Interviewer: What chemical problem does this site pose for a binder?

Designer: It mixes an exposed strand, whose backbone offers hydrogen bonds, with hydrophobic side chains set among charged ones. A binder has to cover the greasy parts without stranding a charge or a backbone polar group. The target is a probable 6-oxopurine nucleoside phosphorylase from Methanocella. All structures and binding outcomes here come from computation, not measurement.

Interviewer: The target sequence is: MPTLAVIGGTGIYEMAGISLIEKRLIATRYGEVKVSIYATGGEEFAFLPRHGEGHTCPPHKVNYRANIMALKGLGVERIIAVCSVGSLKREIMPGDLVLVDQFLDFTKSRPSTFFDDEAIHVDTTEPYCAEMRAVMGEVPTRGFRLHKKGTYVCVEGPRFETAAEIKMYAALGGDVVGMTGVPECVLAREVGMCYACVAVVTNYAAGISDKPLSHEEVIAEMKRMGASLQAYVVDCLMRVPPKVGCSCKKPAKPS

The starting design, a 65-residue minibinder, is: HPRTPKEVKKPLDDPFVVIIPTIRMKDGKETGTLKIQTVEGEPIPGYTPEELQALYEEMKRELLK

Structure prediction before any mutation:
């Protein structure tokens, strides 16, 4: 029964070279989800590819509610999410990793809560698990430059941002921009799961450098980093402790 | 007020319920089970073995697509 899960992003659709134990189907109100169970180093963990195994699901169509509910129903307590991002700052360079500690939500139409029929308000002052970030920040970086904090600007997509939008996000205190961090982290909090995000910087965002953006370049960068990135994520899985007294708790029911 | 048969037979009307089929092989024969539970792992009562078996077969058919 794994208590740890990895949610893979662009370029991460399996845990290559790690023993696959089984695939499980979970039916939820929001849909059916297939989850892979892997084993390494005497530990088991759950894995799902956010965009589907063939990258068939664009960021605004990902079924975040089904994915999180399925992991919760399996007994998962802690999630390591991996996502590709563009940098809003020249000092955060392509090939770097960022342990996200805050988000700015610029998404538009995504179903974003489990609490459609109740007046329940989850606390997101610290939306990422501080204990997980502290542990993961001390994991040897496998040659990556690691930024131990950063604000993730989450946009709806699927288009890339305009240069004017990027200027605005940077001015608002954003460090990286991506399309898949929200509502995933909020939904995890709503069901009392710990969530940490490894943002993988694949490019500078629009207008930060002279190069235009392309999805193909994002995929190429993820492939280049591939084995080292997976090794870092596995090292994090082996170091993150079980959830015992963490403050990442589901909201109390109203009386 | 007692639950109607309709409410008993639609577990996913509750957004915090999950259904987890398990397919096992024993002595070369397939055996399967199905759990209907809350996301916290608490079993949902009120299903007969026959109802669980019927739902398992329906979900197995979906799985094999």
């Amino acid at each position: 029964m794994p208590t740890l899960a990895v949610i893979g992003g662009t370029g991460i659709y399996e845990m290559a070279g790690i023993s696959l134990i089984e695939k499980r189907l979970i039916a939820t109100r929001y849909g059916e989800v297939k989850v892979s169970i892997y084993a390494t180093g005497g530990e088991e963990f759950a894995f799902l590819p956010r965009h589907g195994e063939g990258h068939t699901c664009p960021p605004h169509k990902v079924n975040y509610r089904a994915n999180i509910m399925a992991l919760k129903g399996l007994g998962v307590e802690r999630i390591i999410a991996v996502c590709s991002v563009g940098s809003l700052k020249r000092e955060i360079m392509p090939g770097d990793l960022v342990l996200v500690d805050q988000f700015l939500d610029f998404t538009k139409s995504r179903p974003s809560t489990f609490f459609d029929d109740e007046a329940i308000h989850v606390d997101t002052t610290e939306p990422y698990c501080a204990e997980m970030r502290a542990v993961m920040g001390e994991v040897p970086t496998r040659g990556f430059r690691l930024h131990k904090k950063g604000t993730y600007v989450c946009v709806e997509g699927p288009r890339f941002e305009t240069a004017a939008e990027i200027k605005m996000y940077a001015a608002l205190g954003g460090d990286v921009v991506g399309m898949t961090g929200v509502p995933e982290c909020v939904l995890a909090r709503e069901v009392g799961m710990c969530y940490a995000c490894v943002a993988v910087v694949t490019n500078y965002a629009a207008g930060i450098s002279d190069k235009p953006l392309s999805h193909e370049e994002v995929i190429a960068e993820m492939k280049r980093m591939g084995a080292s990135l997976q090794a870092y994520v596995v090292d994090c899985l082996m170091r993150v402790p079980p959830k015992v007294g963490c403050s990442c708790k589901k909201p109390a029911k109203p009386s | 007020h007692p639950r109607t048969p309709k409410e008993v037979k639609k577990p996913l009307d509750d957004p915090f319920v999950v259904i987890i089929p398990t397919i096992r092989m024993k002595d070369g024969k397939e055996t399967g089970t199905l759990k209907i539970q809350t996301v916290e792992g608490e079993p949902i009562p009120g299903y007969t073995p026959e109802e669980l078996q019927a739902l398992y077969e329906e979900m197995k058919r979906e799985l094999l697509k």

What happens on mutating the binder's proline 15 to leucine and valine 18 to alanine?

Designer: Predicted affinity falls sharply, and the mutant has no reliable placement on the target. In the parent sequence, Pro15 lies in a loop against the target's Arg29 and Tyr30, while Val18, in the first strand, rests on the target's Ile26 and Gly73. Leucine may loosen the loop and alanine may leave a gap, but their effects can't be separated.

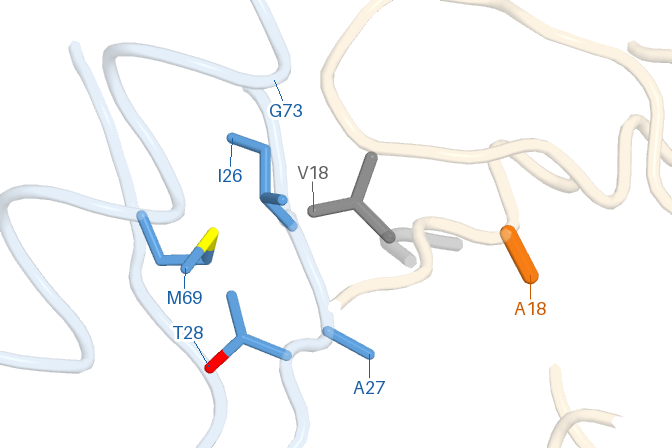
Valine 18 to alanine, overlaid on the parent's pose, with the old side chain gray, the new one orange and the target's Ile26, Ala27, Thr28, Met69 and Gly73 blue. In every panel, a dashed line is a polar contact in that particular model; the text goes by what most predictions agree on, which may be fewer bonds.

Interviewer: What about lysine 26 to glutamate with lysine 35 to aspartate?

Designer: The modelled interface improves, and this becomes the parent sequence. These positions, in the binder's first and second strands, make no lasting contact with the target before or after, so contacts don't explain it. A more negative binder might suit the site's lysines and arginines at a distance.

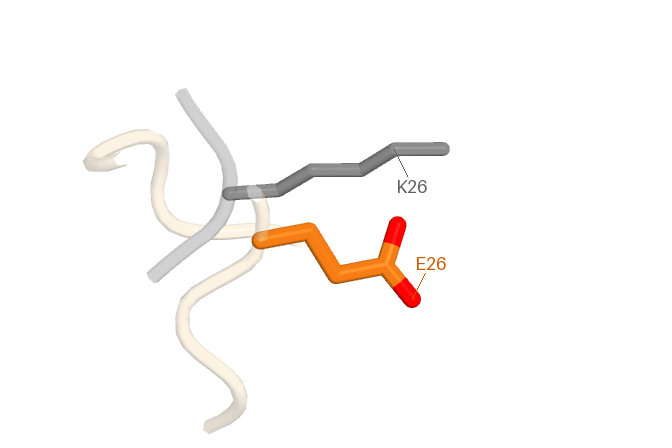
Lysine 26 to glutamate, with no target residue near enough to draw.

Interviewer: And proline 21 to leucine?

Designer: The predicted effect is positive, so the mutation is kept. Pro21, in the first strand, lies against the target's Leu25 and makes a backbone hydrogen bond to its Arg24. Leu21 still touches Leu25 and now bonds to it backbone to backbone. Further along, the binder's Ile23 pairs with the target's Lys23, and Thr22 settles against the target's Glu22 and Arg24, though the binder's Phe16 and Met59 lose some packing. Proline lacks a backbone NH, so replacing it probably lets the two strands pair further.

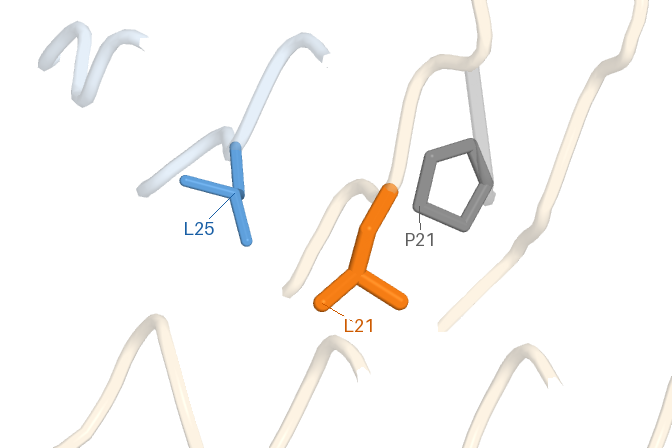
Proline 21 to leucine, beside the target's Leu25.

Interviewer: How does lysine 10 to serine fare with methionine 59 to arginine?

Designer: The modelled interface deteriorates badly. Position 10, in the binder's first helix, has no steady contact either way. Met59, in the second helix, leans on the target's Leu25. Arg59 does too, and adds a salt bridge to the target's Glu32, but the binder's Glu62 comes off Leu25. This pair alone can't show which mutation is responsible.

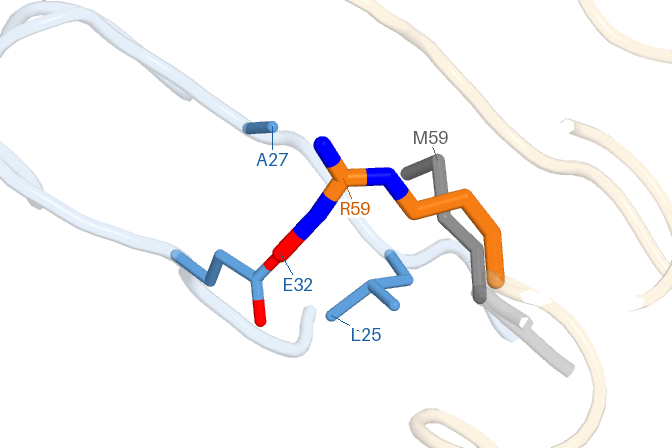
Methionine 59 to arginine, with the target's Leu25, Ala27 and Glu32.

Interviewer: Suppose lysine 9 to leucine accompanies methionine 59 to arginine.

Designer: Predicted affinity is essentially unchanged, and the parent sequence stays. Lys9, in the first helix, forms a salt bridge with the target's Glu32, whereas Leu9 finds no stable partner here. Arg59 bridges to Glu32 instead and still touches Leu25. The binder's Leu63 loses a backbone hydrogen bond to the target's Lys34.

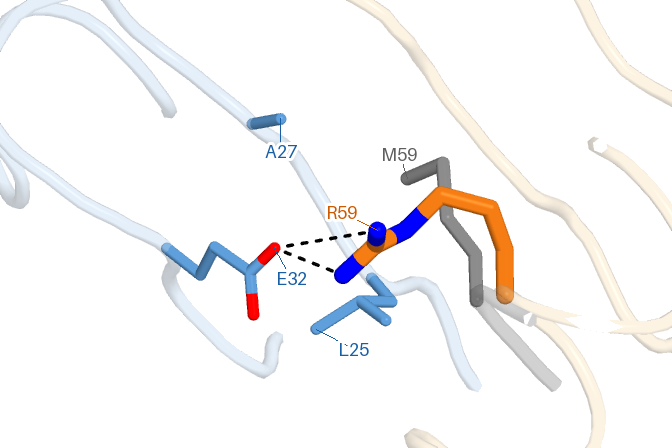
Methionine 59 to arginine, near the target's Leu25, Ala27 and Glu32.

Interviewer: What does isoleucine 20 to valine do?

Designer: The predicted effect is neutral, and Ile20 is retained. Both side chains reach from the first strand to the target's Ile26 and Leu74. Valine is one carbon shorter but likewise hydrophobic and beta-branched, which apparently suffices.

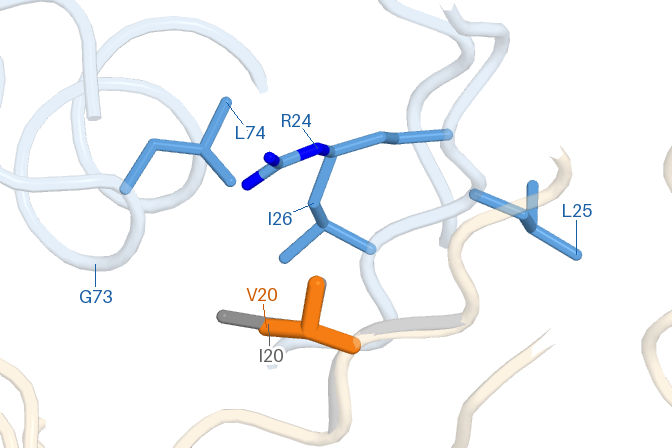
Isoleucine 20 to valine, with the target's Arg24, Leu25, Ile26, Gly73 and Leu74.

Interviewer: And proline 11 to valine with methionine 59 to arginine?

Designer: The modelled interface is about as good as before, so neither is adopted. Position 11, in the first helix, holds no contact in either form. Arg59 exchanges packing on the target's Leu25 for the Glu32 salt bridge. Elsewhere, the binder's Met25 gains a backbone bond with the target's Ile21, and Leu63 leaves the target's Lys23.

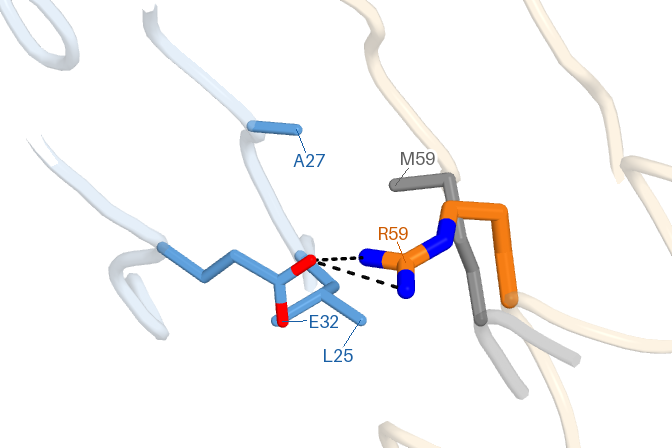
Methionine 59 to arginine, alongside the target's Leu25, Ala27 and Glu32.

Interviewer: What about glutamate 40 to aspartate with methionine 59 to arginine?

Designer: This mutant is predicted to impair binding severely. The shorter Asp40, in a binder loop, keeps the salt bridge to the target's Lys250. Arg59 reaches the target's Glu32, but both it and the binder's Glu62 lose touch with the target's Leu25. The binder's Thr22 also gives up its packing on the target's Glu22 and its hydrogen bond to Arg24.

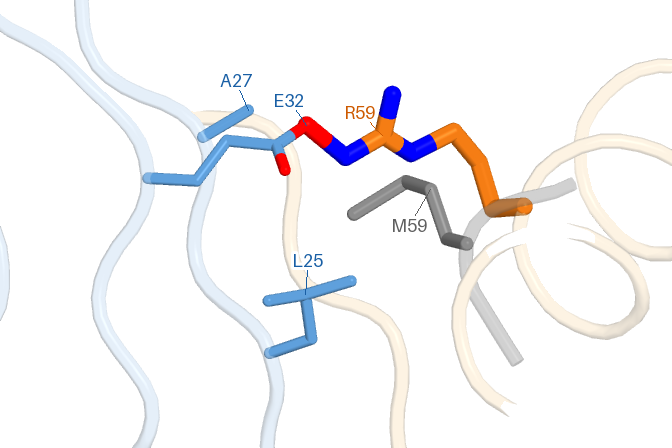
Methionine 59 to arginine, shown with the target's Leu25, Ala27 and Glu32.

Interviewer: What does methionine 59 to arginine do alone?

Designer: Predicted affinity falls steeply, so the arginine needs no second mutation to do harm. Again it gains the target's Glu32 while it and Glu62 leave the target's Leu25. An exposed salt bridge may be a poor substitute for methionine's hydrophobic cover. That can't be the whole explanation, since the mutant with Val11 makes the same exchange at position 59 without a penalty, and the one with Ser10 suffers even though Arg59 still touches Leu25.

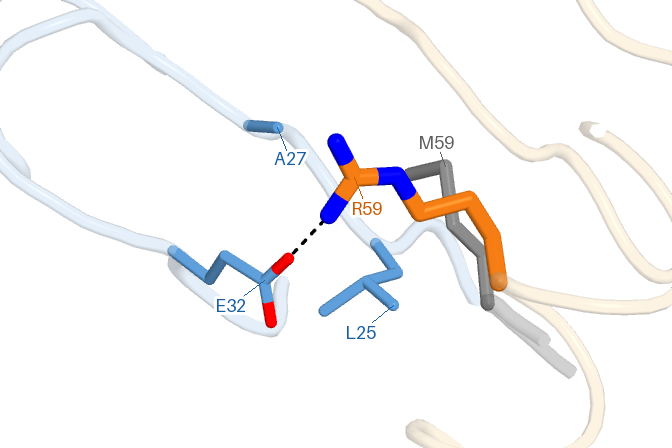
Methionine 59 to arginine alone, with the target's Leu25, Ala27 and Glu32.

Interviewer: How about isoleucine 19 to alanine?

Designer: The predicted effect is strongly negative. Ala19 preserves this first-strand position's backbone hydrogen bond with the target's Ala27, but the binder's Leu21 no longer rests on the target's Leu25. Isoleucine favors strand geometry more than alanine does, so it may hold its neighbors in place.

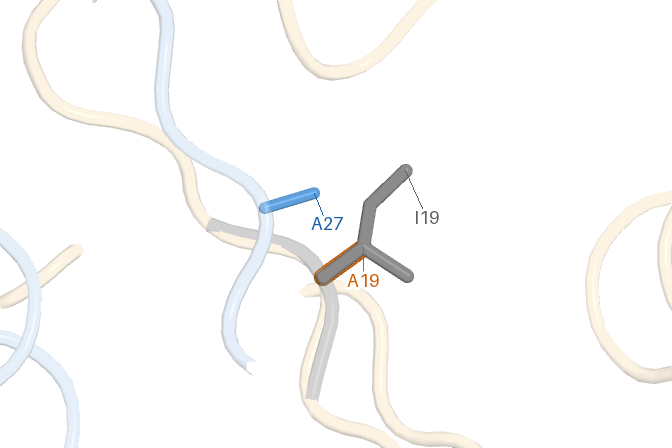
Isoleucine 19 to alanine, opposite the target's Ala27.

Interviewer: And aspartate 14 to asparagine with methionine 59 to arginine?

Designer: The modelled interface deteriorates greatly. Asp14, in a loop, only grazes the target's Arg29, and Asn14 has no persistent contact. Arg59 touches both Leu25 and Glu32 on the target, while the binder's Thr22 loses its hydrogen bond to the target's Arg24. Arginine alone causes a large drop, so the asparagine's share is unclear. In every Arg59 mutant that drops, the binder's Phe16 picks up the target's Phe114, so an added contact need not mean a better fit.

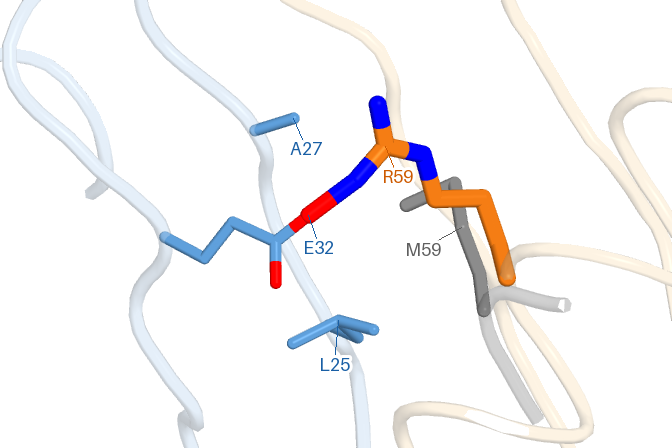
Methionine 59 to arginine, next to the target's Leu25, Ala27 and Glu32.

Interviewer: What does lysine 9 to leucine do alone?

Designer: It is predicted to improve binding, and it joins the parent sequence. Position 9 gives up its salt bridge with the target's Glu32 and nestles against the target's Ala27 and Thr28, taking over from the binder's Leu12. The binder's Asp13 also gains a salt bridge with the target's Arg29. Leucine plausibly suits this small, uncharged patch and lets the helix sit differently. That benefit might offset the arginine's cost in the earlier double mutant, although Leu9 doesn't reach the patch there.

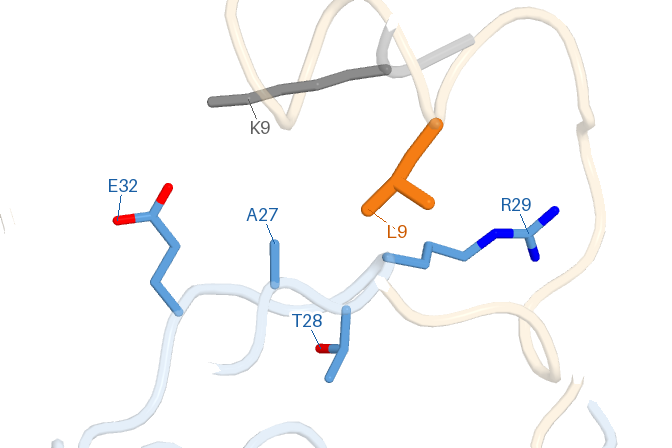
Lysine 9 to leucine, with the target's Ala27, Thr28, Arg29 and Glu32.

Interviewer: What follows from isoleucine 23 to histidine?

Designer: Predicted affinity falls. His23 keeps the first strand's backbone bond with the target's Lys23, but further away the binder's Leu9 yields the target's Ala27 and Thr28 to Leu12, and the salt bridge from Asp13 to the target's Arg29 disappears. Losing a beta-branched residue may shift how the whole binder sits.

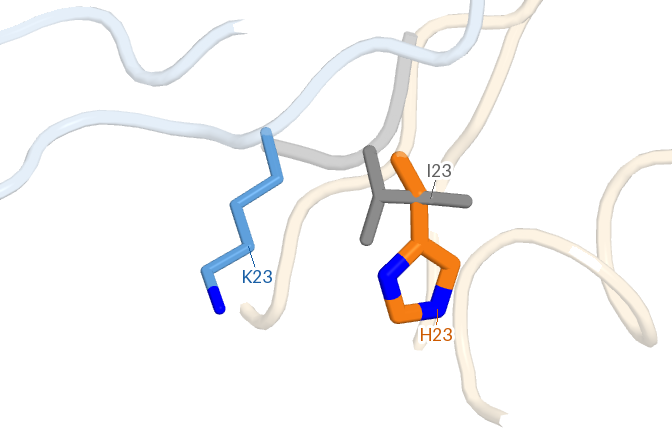
Isoleucine 23 to histidine, opposite the target's Lys23.

Interviewer: And lysine 65 to methionine?

Designer: There is no appreciable change in predicted affinity, so Lys65 remains. Either residue at the binder's C-terminus merely brushes the target's Lys34, probably too lightly for its chemistry to matter.

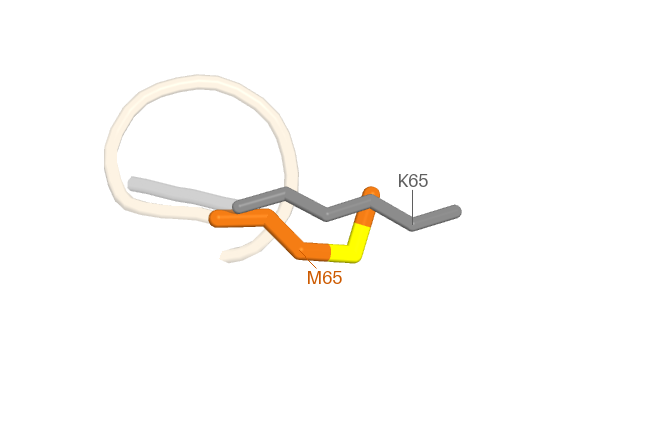
Lysine 65 to methionine, with no target residue close enough to show.

Interviewer: What about phenylalanine 16 to aspartate with glutamate 40 to aspartate?

Designer: Together they are predicted to impair binding. The binder's Phe16 sits in a loop against the target's Met69, which Asp16 hardly reaches. Asp40 loses the salt bridge to the target's Lys250 and only skims its Lys72. The binder's Val39 moves onto Met69, apparently without making up the loss. A carboxylate is a poor partner for methionine, and Asp40 can reach Lys250 in an earlier mutant, so I suspect position 16, but neither mutation is tested alone.

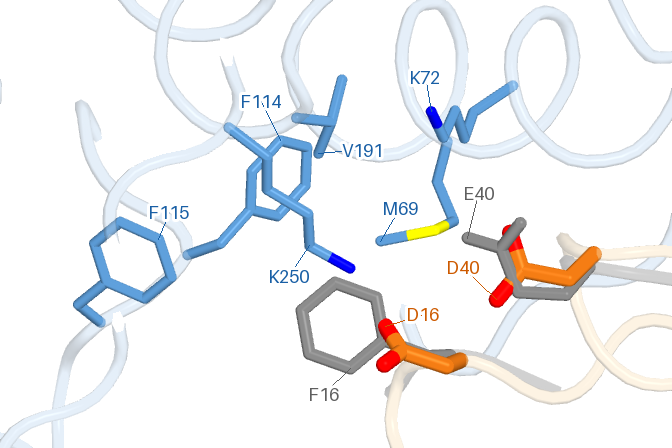
Phenylalanine 16 to aspartate and glutamate 40 to aspartate, with the target's Met69, Lys72, Phe114, Phe115, Val191 and Lys250.

Interviewer: And isoleucine 23 to glutamine?

Designer: The predicted effect is negative. As with histidine, the backbone bond to the target's Lys23 survives, while the binder's Leu12 replaces Leu9 on the target's Ala27 and Thr28, and Asp13 loses its salt bridge. Two different polar residues giving this pattern suggests that isoleucine's shape or hydrophobicity matters here.

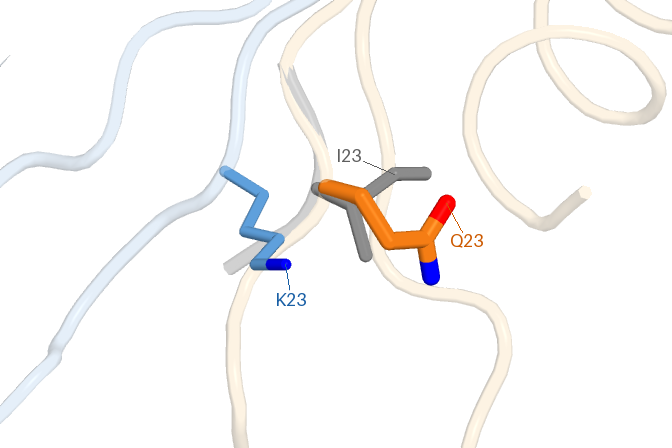
Isoleucine 23 to glutamine, facing the target's Lys23.

Interviewer: Which design comes out best overall?

Designer: The one carrying lysine 9 to leucine, proline 21 to leucine, lysine 26 to glutamate and lysine 35 to aspartate. Its interface is modelled with confidence, and its predicted binding is far better than the starting design's.

Its sequence is: HPRTPKEVLKPLDDPFVVIILTIRMEDGKETGTLDIQTVEGEPIPGYTPEELQALYEEMKRELLK

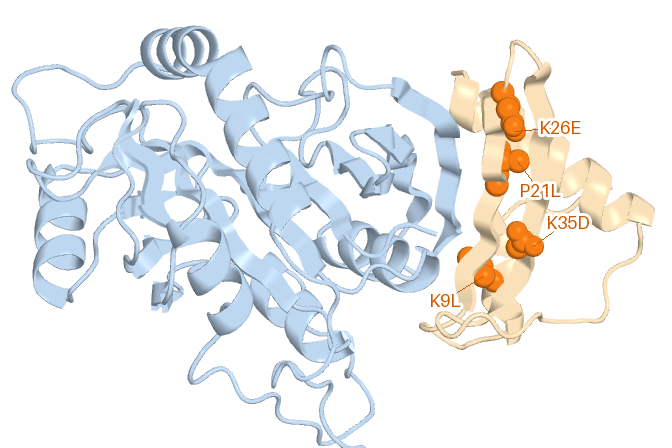
The final complex, with the target pale blue, the binder pale orange and the side chains that differ from the start as orange spheres.

Interviewer: So what does this target want from a binder?

Designer: The predictions favor extended strand pairing, with binder residues 19, 21, 23 and 25 bonding to the backbone of the target's Ala27, Leu25, Lys23 and Ile21. That means leucine rather than proline at 21, and isoleucine at 19 and 23.

Around that strand they favor hydrophobic cover: Leu9 on the target's Ala27 and Thr28, Phe16 on Met69, Val18 and either isoleucine or valine at 20 on Ile26, and Met59 and Leu63 on Leu25. At the rim, the best model pairs the binder's Asp13, Arg24 and Glu40 with the target's Arg29, Glu22 and Lys250. Acidic residues at binder positions 26 and 35 are favored as a pair.

The predictions argue against alanine at 19, histidine or glutamine at 23, leucine at 15 combined with alanine at 18, and aspartate at both 16 and 40. Arginine at 59 is also best avoided, since it forms its salt bridge in every mutant that carries it, yet none is predicted to bind better.